The target is N-(5'-phosphoribosyl)anthranilate isomerase from Bacillaceae.

Target sequence: MKTPELKLCGNRSLEDWQTVRLSGVQYAGFIFANSVRRVSNEEVAKWLEDYPPQDKMQIVGVFVNPELEELAETVSEVPLDIIQLHGKETPAFAAKIKQMTGKQVWKVLHHGDGALSDMSRYSDIVDGYVVDTKLPGQWGGTGKRFDWKAIPDYQNKAEKQNVPLFIAGGVNPDNVRELMDYMTDGIDVSSGIEMDDKKDTNMINRMKERLG

Starting nanobody (VHH), numbered sequentially along the chain: QVQLQESGGGLVQPGGSLRLSCAASGFNINDYVMSWVRQAPGEGREWVSYILRYVPFGYYADSVKGRFTIARDNVKNTLYLLMDSLKSDDTAVYYCARHKPGKKDYENLDALDVWGQGTQVTVSS

Predicted structure:
Amino acid sequence: MKTPELKLCGNRSLEDWQTVRLSGVQYAGFIFANSVRRVSNEEVAKWLEDYPPQDKMQIVGVFVNPELEELAETVSEVPLDIIQLHGKETPAFAAKIKQMTGKQVWKVLHHGDGALSDMSRYSDIVDGYVVDTKLPGQWGGTGKRFDWKAIPDYQNKAEKQNVPLFIAGGVNPDNVRELMDYMTDGIDVSSGIEMDDKKDTNMINRMKERLG
Amino acid sequence: QVQLQESGGGLVQPGGSLRLSCAASGFNINDYVMSWVRQAPGEGREWVSYILRYVPFGYYADSVKGRFTIARDNVKNTLYLLMDSLKSDDTAVYYCARHKPGKKDYENLDALDVWGQGTQVTVSS
């Protein structure tokens, strides 16, 4: 019955943040790991202070195999709601971060052999999952993504753990309607709603219209 | 009114241990970076340790690293310094202090805006 929630990730400038802040979506993501979209604690802390989230939008910090000190400093400086672990972080590390910070912790699963079974290892530890594309050879240009027929298996496991499942990787306004056939709790989009390397209001509105 | 009150100091032999407490009133210590600073006889003030806000992650001066532990009890609104393997060089008045919001140089004593009155630690045989 419920429309999937939308997460707009990879905000890398004040302009991006202001666009996403006003979009009415449920989640905004910032990447603190090595990426073309990497941001600093100072930048994001200032953006969020000057332009606070609206409509109970949740702020997601994305990390890849972070050192404990680095993550502690980011959580201390930036008012994150959710820590997203996008690397090879173990269930023990995820549990430690959740205990240390008191924040929700999401784990990214890279679709492929073993990903579904790995999901069971995080049961009762993480607060959500993101399933993303891992293998470059399986992803071509625009419109290609991992085989979404696998989504129901992930969704069933997430439901048994009583946590949400988000789908990432190659999602854009042109293909999101097809994704709706596979019943997911949320959709995580980065480049698919960008124009000229900026978050684009028109593309975000197209995405929202296709969702509902 | 914002206040910090240290306790737990005393006389201890080399190799001994002490736990200092710092009761805070008028503010929530979890919302601030909190520090311990010490002043040995005839010396200037020396930064000892600080703990990040919102997370129980502490930093230490090289002279105390591995021997001292900074901790916070948010229910009691109290900061602690657990001192082990004490040396005569640790003899000092120990102050609890609150870091000014918005300053990131946490080792800089000029960035501290609220100080306790101090508690004496004496390490002597």

All structures here are modeled, and every effect on binding is a computed estimate that no experiment has checked.

The first variant carries R53K in the nanobody's CDR2. The arginine lies against the target's S76 and hydrogen bonds with it through both its side chain and its backbone. Lysine is predicted to weaken binding greatly, and the complex can no longer be modeled reliably. A positive charge alone is apparently not enough here, perhaps because lysine cannot reproduce the hydrogen bonding geometry of arginine's flat guanidinium group. The starting design remains the template, the best design so far and the one that receives the next mutation.

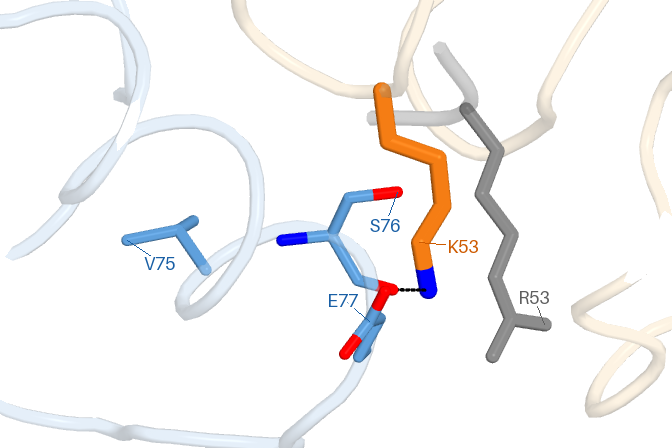
R53K near the target's V75, S76 and E77, with the old side chain in gray, the new one in orange and target residues in blue. In every panel, a dashed line is a polar contact in that particular model; the description keeps to bonds found in a majority of the models.

V33H changes a CDR1 valine that has no consistent contact with the target. Predicted affinity increases. The histidine only grazes the target's S76, but other contacts shift: the binder's K104 gains a salt bridge to the target's E73, while the backbone of the binder's R53 loses its hydrogen bond to S76. The benefit may be indirect, with histidine helping CDR3 present its lysine to an acidic patch. V33H becomes part of the template.

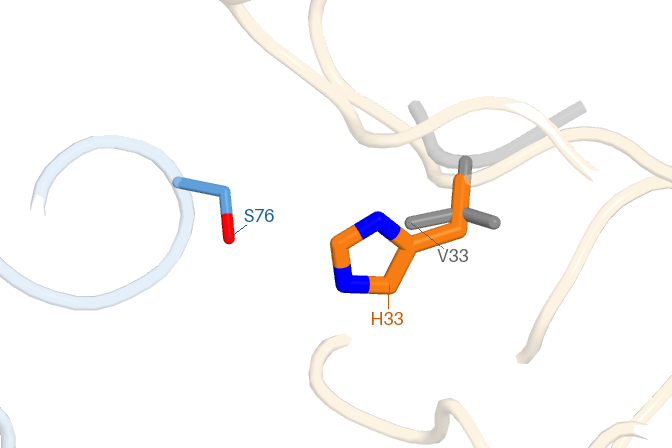
V33H beside the target's S76.

Back in CDR2, P56F replaces a proline that rests on the target's M100. The mutation is predicted to be strongly deleterious, and it leaves no dependable binding arrangement to inspect. Phenylalanine often pairs well with methionine, but there may be too little room for its ring at this spot.

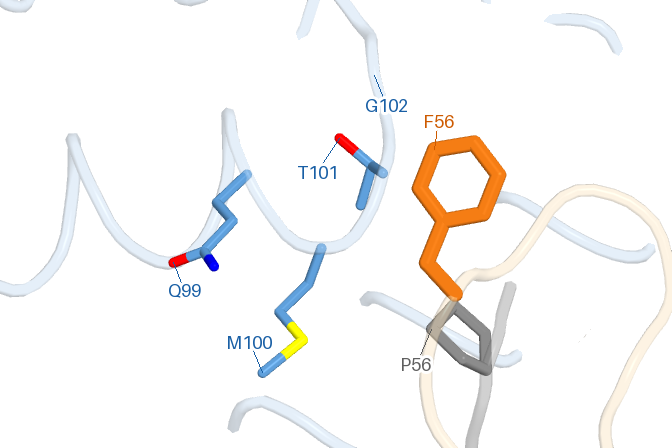
P56F with the target's Q99, M100, T101 and G102.

The neighboring binder residue, V55, nestles among the target's A72, V75 and T101, and V55L lengthens it by one carbon. This variant is predicted to bind far more weakly, and its placement on the target is uncertain. Since both side chains are hydrophobic, the likely problem is shape: leucine reaches farther and branches at a different point.

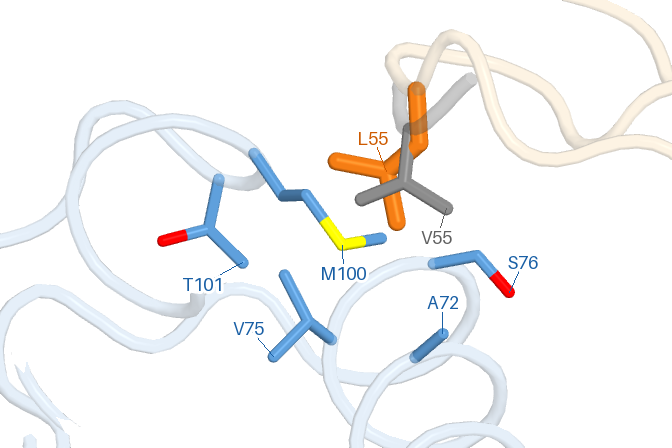
V55L among the target's A72, V75, S76, M100 and T101.

V55P puts a compact ring in place of the same valine, facing the same target residues. Predicted affinity again falls sharply, with no trustworthy model of the complex. Proline is close to valine in size, but it restricts the backbone and removes an amide hydrogen, so it may distort the loop that holds this position against the target.

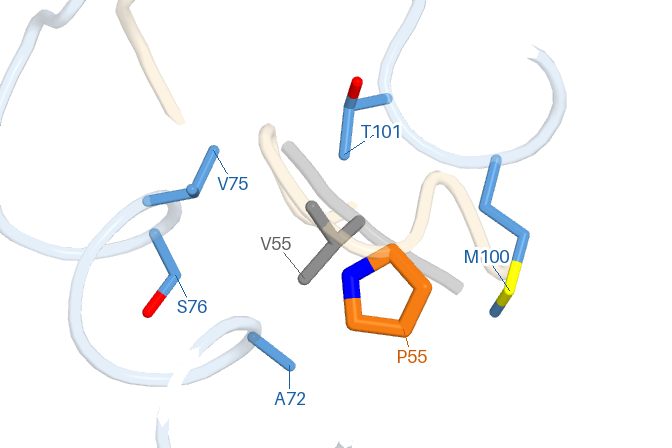
V55P with the target's A72, V75, S76, M100 and T101.

L52F enlarges a CDR2 leucine that lies across A72, E73 and S76 on a target helix. It is predicted to weaken binding severely, and the nanobody finds no clear docking position. A rigid aromatic ring may be too broad to sit where leucine fits against the helix.

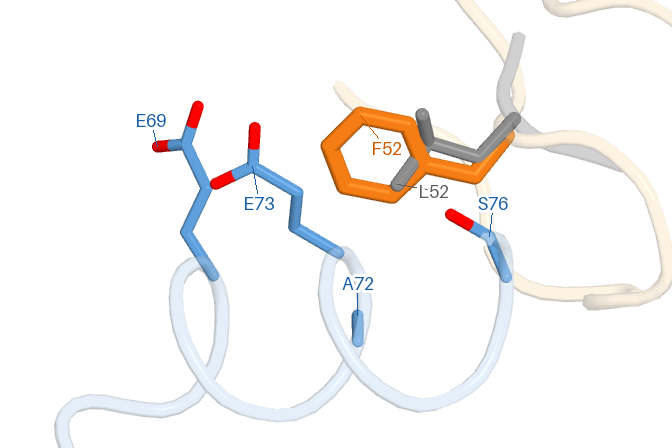
L52F facing the target's E69, A72, E73 and S76.

L52G goes the other way, removing the side chain that covers that stretch of helix. This too is predicted to be highly deleterious, with a complex too uncertain to read contacts from. Glycine probably leaves a gap and loosens the loop. Together with L52F, it suggests that the position needs a side chain of about leucine's size.

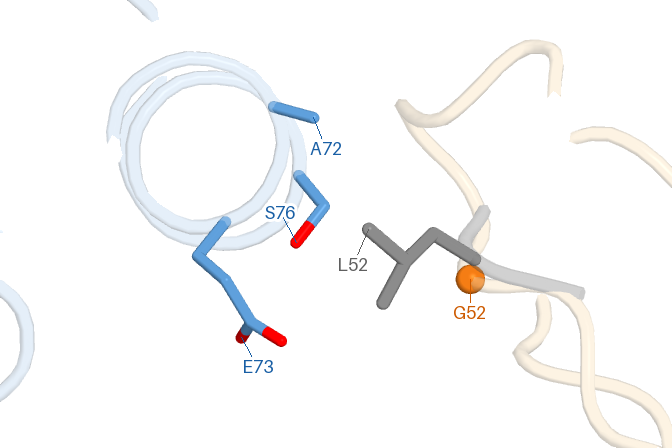
L52G, laid onto the template's pose, with the target's A72, E73 and S76.

P56D swaps the CDR2 proline on the target's M100 for a small, negatively charged residue. The variant is predicted to bind more tightly. D56 keeps the contact with M100 and adds a hydrogen bond between their backbones, while the binder's V55 now also touches the target's S76. Unlike proline, aspartate has an amide hydrogen and a more flexible backbone, either of which could permit the new bond. Phenylalanine has these too, so aspartate's smaller size or polarity probably matters as well. The template now carries V33H and P56D.

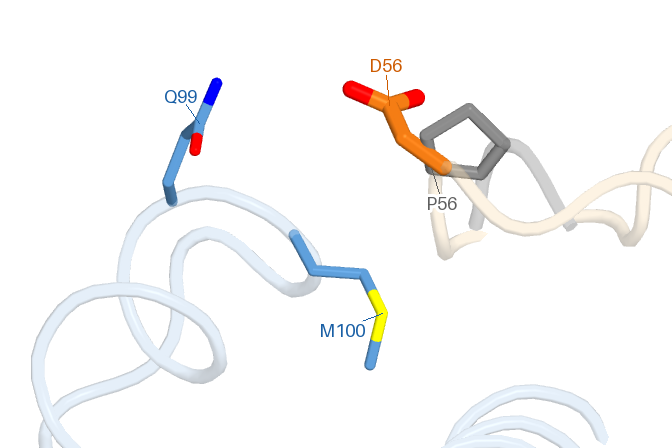
P56D next to the target's Q99 and M100.

In CDR3, K100R alters a binder lysine that makes no lasting contact with the target. Predicted affinity decreases. The arginine makes none either, but the binder's K104 trades its salt bridge with the target's E73 for one with E42. The mutation may reposition the loop and draw K104 away from the more useful partner.

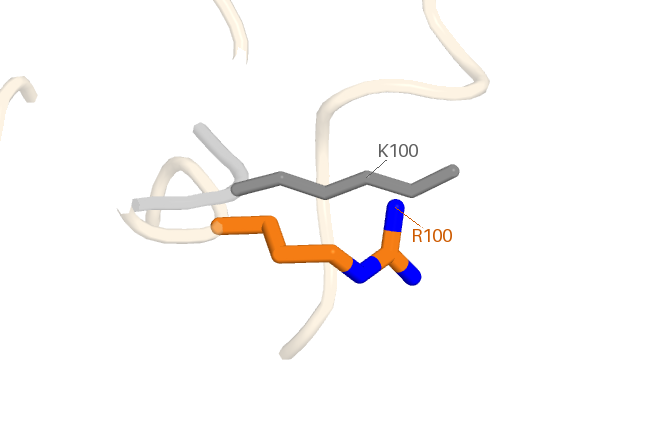
K100R in the binder, with no target residue close enough to be drawn.

H99L changes the adjacent CDR3 residue, which also stays clear of the target. It is predicted to be deleterious. Leucine forms no contact of its own, and the bridge from the binder's K104 to the target's E73 disappears again. H99 may help support the loop shape that lines up this pair.

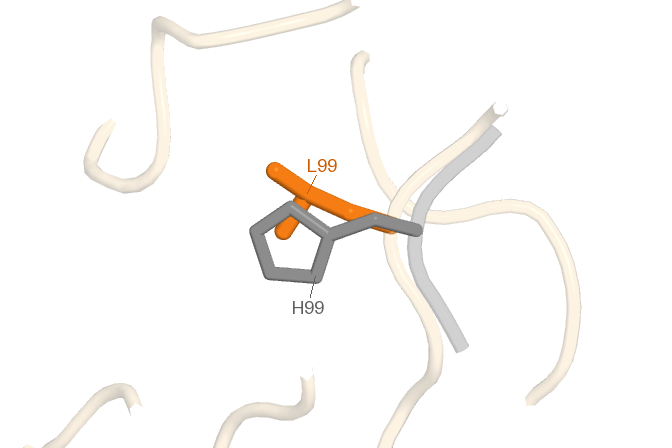
H99L in the binder, with no target residue within drawing range.

Farther along CDR3, L112Y puts a tyrosine in place of a leucine with no stable target contact. The mutation is predicted to be roughly neutral. The tyrosine does not engage the target and the interface contacts are unchanged, which suggests that the ring is accommodated without moving anything important. The template keeps its leucine.

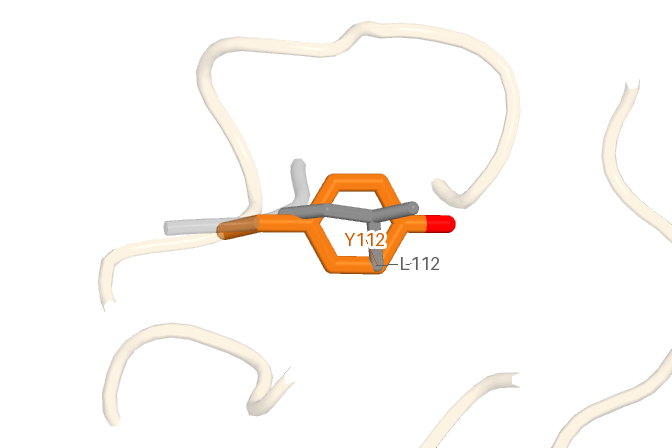
L112Y in the binder, with no target residue near enough to show.

V55L is now tried on the template containing D56, where the valine touches the target's A72, S76, M100 and T101. Once more, predicted affinity drops steeply and no reliable complex emerges. Changing the neighboring proline does not seem to have made room for leucine.

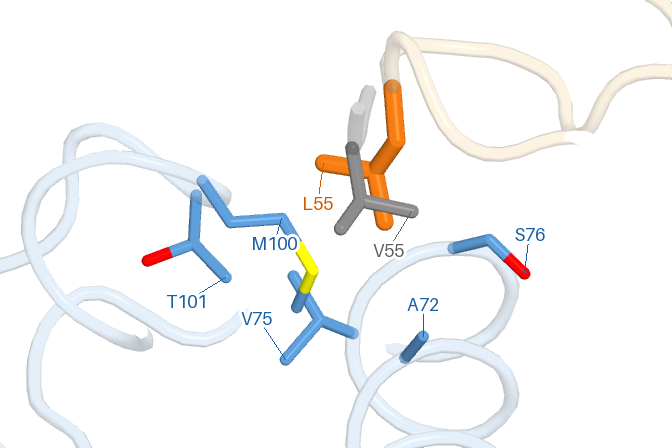
V55L on the D56 template, with the target's A72, V75, S76, M100 and T101.

H33Q replaces the CDR1 histidine, which just brushes the target's S76, with another polar residue. This is predicted to weaken binding. Glutamine touches S76 just as lightly, and the binder's R53 regains its backbone hydrogen bond to that serine. Meanwhile the binder's V55 shifts from the target's T101 to V75, and K104 loses its bridge to the target's E73. The changes at R53 and K104 reverse those seen with V33H, supporting the idea that histidine helps through the salt bridge.

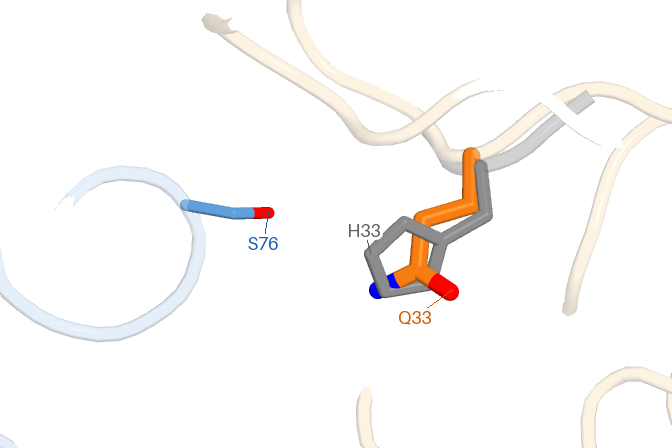
H33Q beside the target's S76.

K104G removes the CDR3 lysine side chain that forms salt bridges with the target's E73 and E77 and leans on E77. The variant is predicted to bind more weakly. Glycine makes no sustained contact, and the effects spread to CDR2: Y59 loses its hydrogen bond to the target's E69, D56 loses its close packing against M100, and V55 moves from T101 to V75. Lost charge pairing is the simplest explanation, though a more flexible loop could contribute.

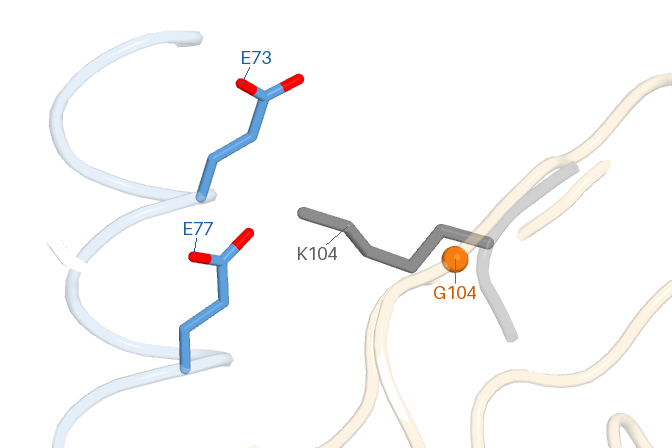
K104G opposite the target's E73 and E77.

R53L puts a hydrophobic residue in place of the CDR2 arginine, which lies against the target's S76 and hydrogen bonds to its backbone. Predicted affinity decreases. Leucine bonds to S76 through its own backbone, but its side chain cannot replace arginine's hydrogen bond. The binder's Y54 also loses touch with S76, and V55 trades the target's T101 for V75. Arginine probably helps seat this part of the loop, although the contacts do not explain why leucine costs less than lysine did on the starting design.

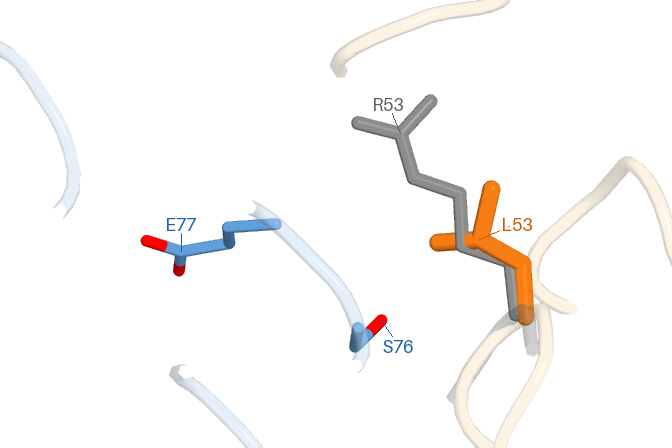
R53L near the target's S76 and E77.

The best design overall combines V33H and P56D. It is predicted to bind much more tightly than the starting nanobody, and its interface is modeled with confidence.

Final sequence: QVQLQESGGGLVQPGGSLRLSCAASGFNINDYHMSWVRQAPGEGREWVSYILRYVDFGYYADSVKGRFTIARDNVKNTLYLLMDSLKSDDTAVYYCARHKPGKKDYENLDALDVWGQGTQVTVSS

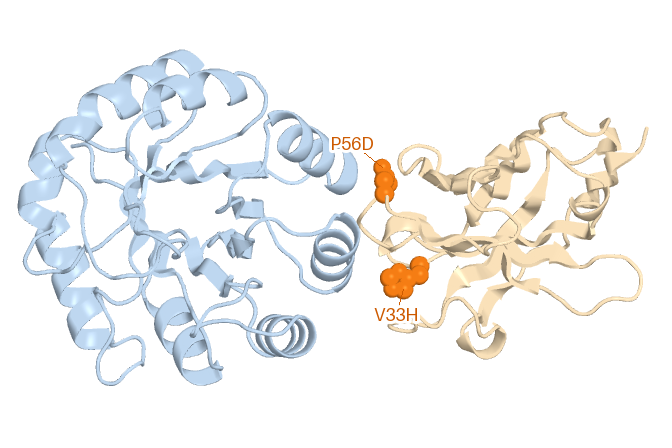
The whole final complex, with the target in pale blue, the binder in pale orange and the side chains changed by V33H and P56D as orange spheres.

For this target, the predictions favor a CDR2 that fits closely against the helical surface formed by L68 to E77 and Q99 to T101. The binder needs a medium aliphatic side chain at position 52, as in leucine, and a compact branched one at 55, as in valine. Arginine is preferred at 53, where it hydrogen bonds to the backbone of the target's S76, and a small polar aspartate at 56, where the backbone pairs with that of the target's M100. Aromatic binder residues, none of them varied here, complete the patch: Y54 meets the target's S76, F57 covers L68, E69, A72 and M100, and Y59 hydrogen bonds to E69 and E73.

The predictions also favor a positive side chain at binder position 104 that reaches both E73 and E77 on the target. The binder's H33, H99 and K100 appear to support that pairing despite having little or no target contact themselves. The changes to avoid are extra bulk at 52 or 55, a large aromatic ring at 56, proline at 55, and glycine at 52 or 104. Conservative swaps deserve caution too, since R53K and V55L are both predicted to weaken binding greatly.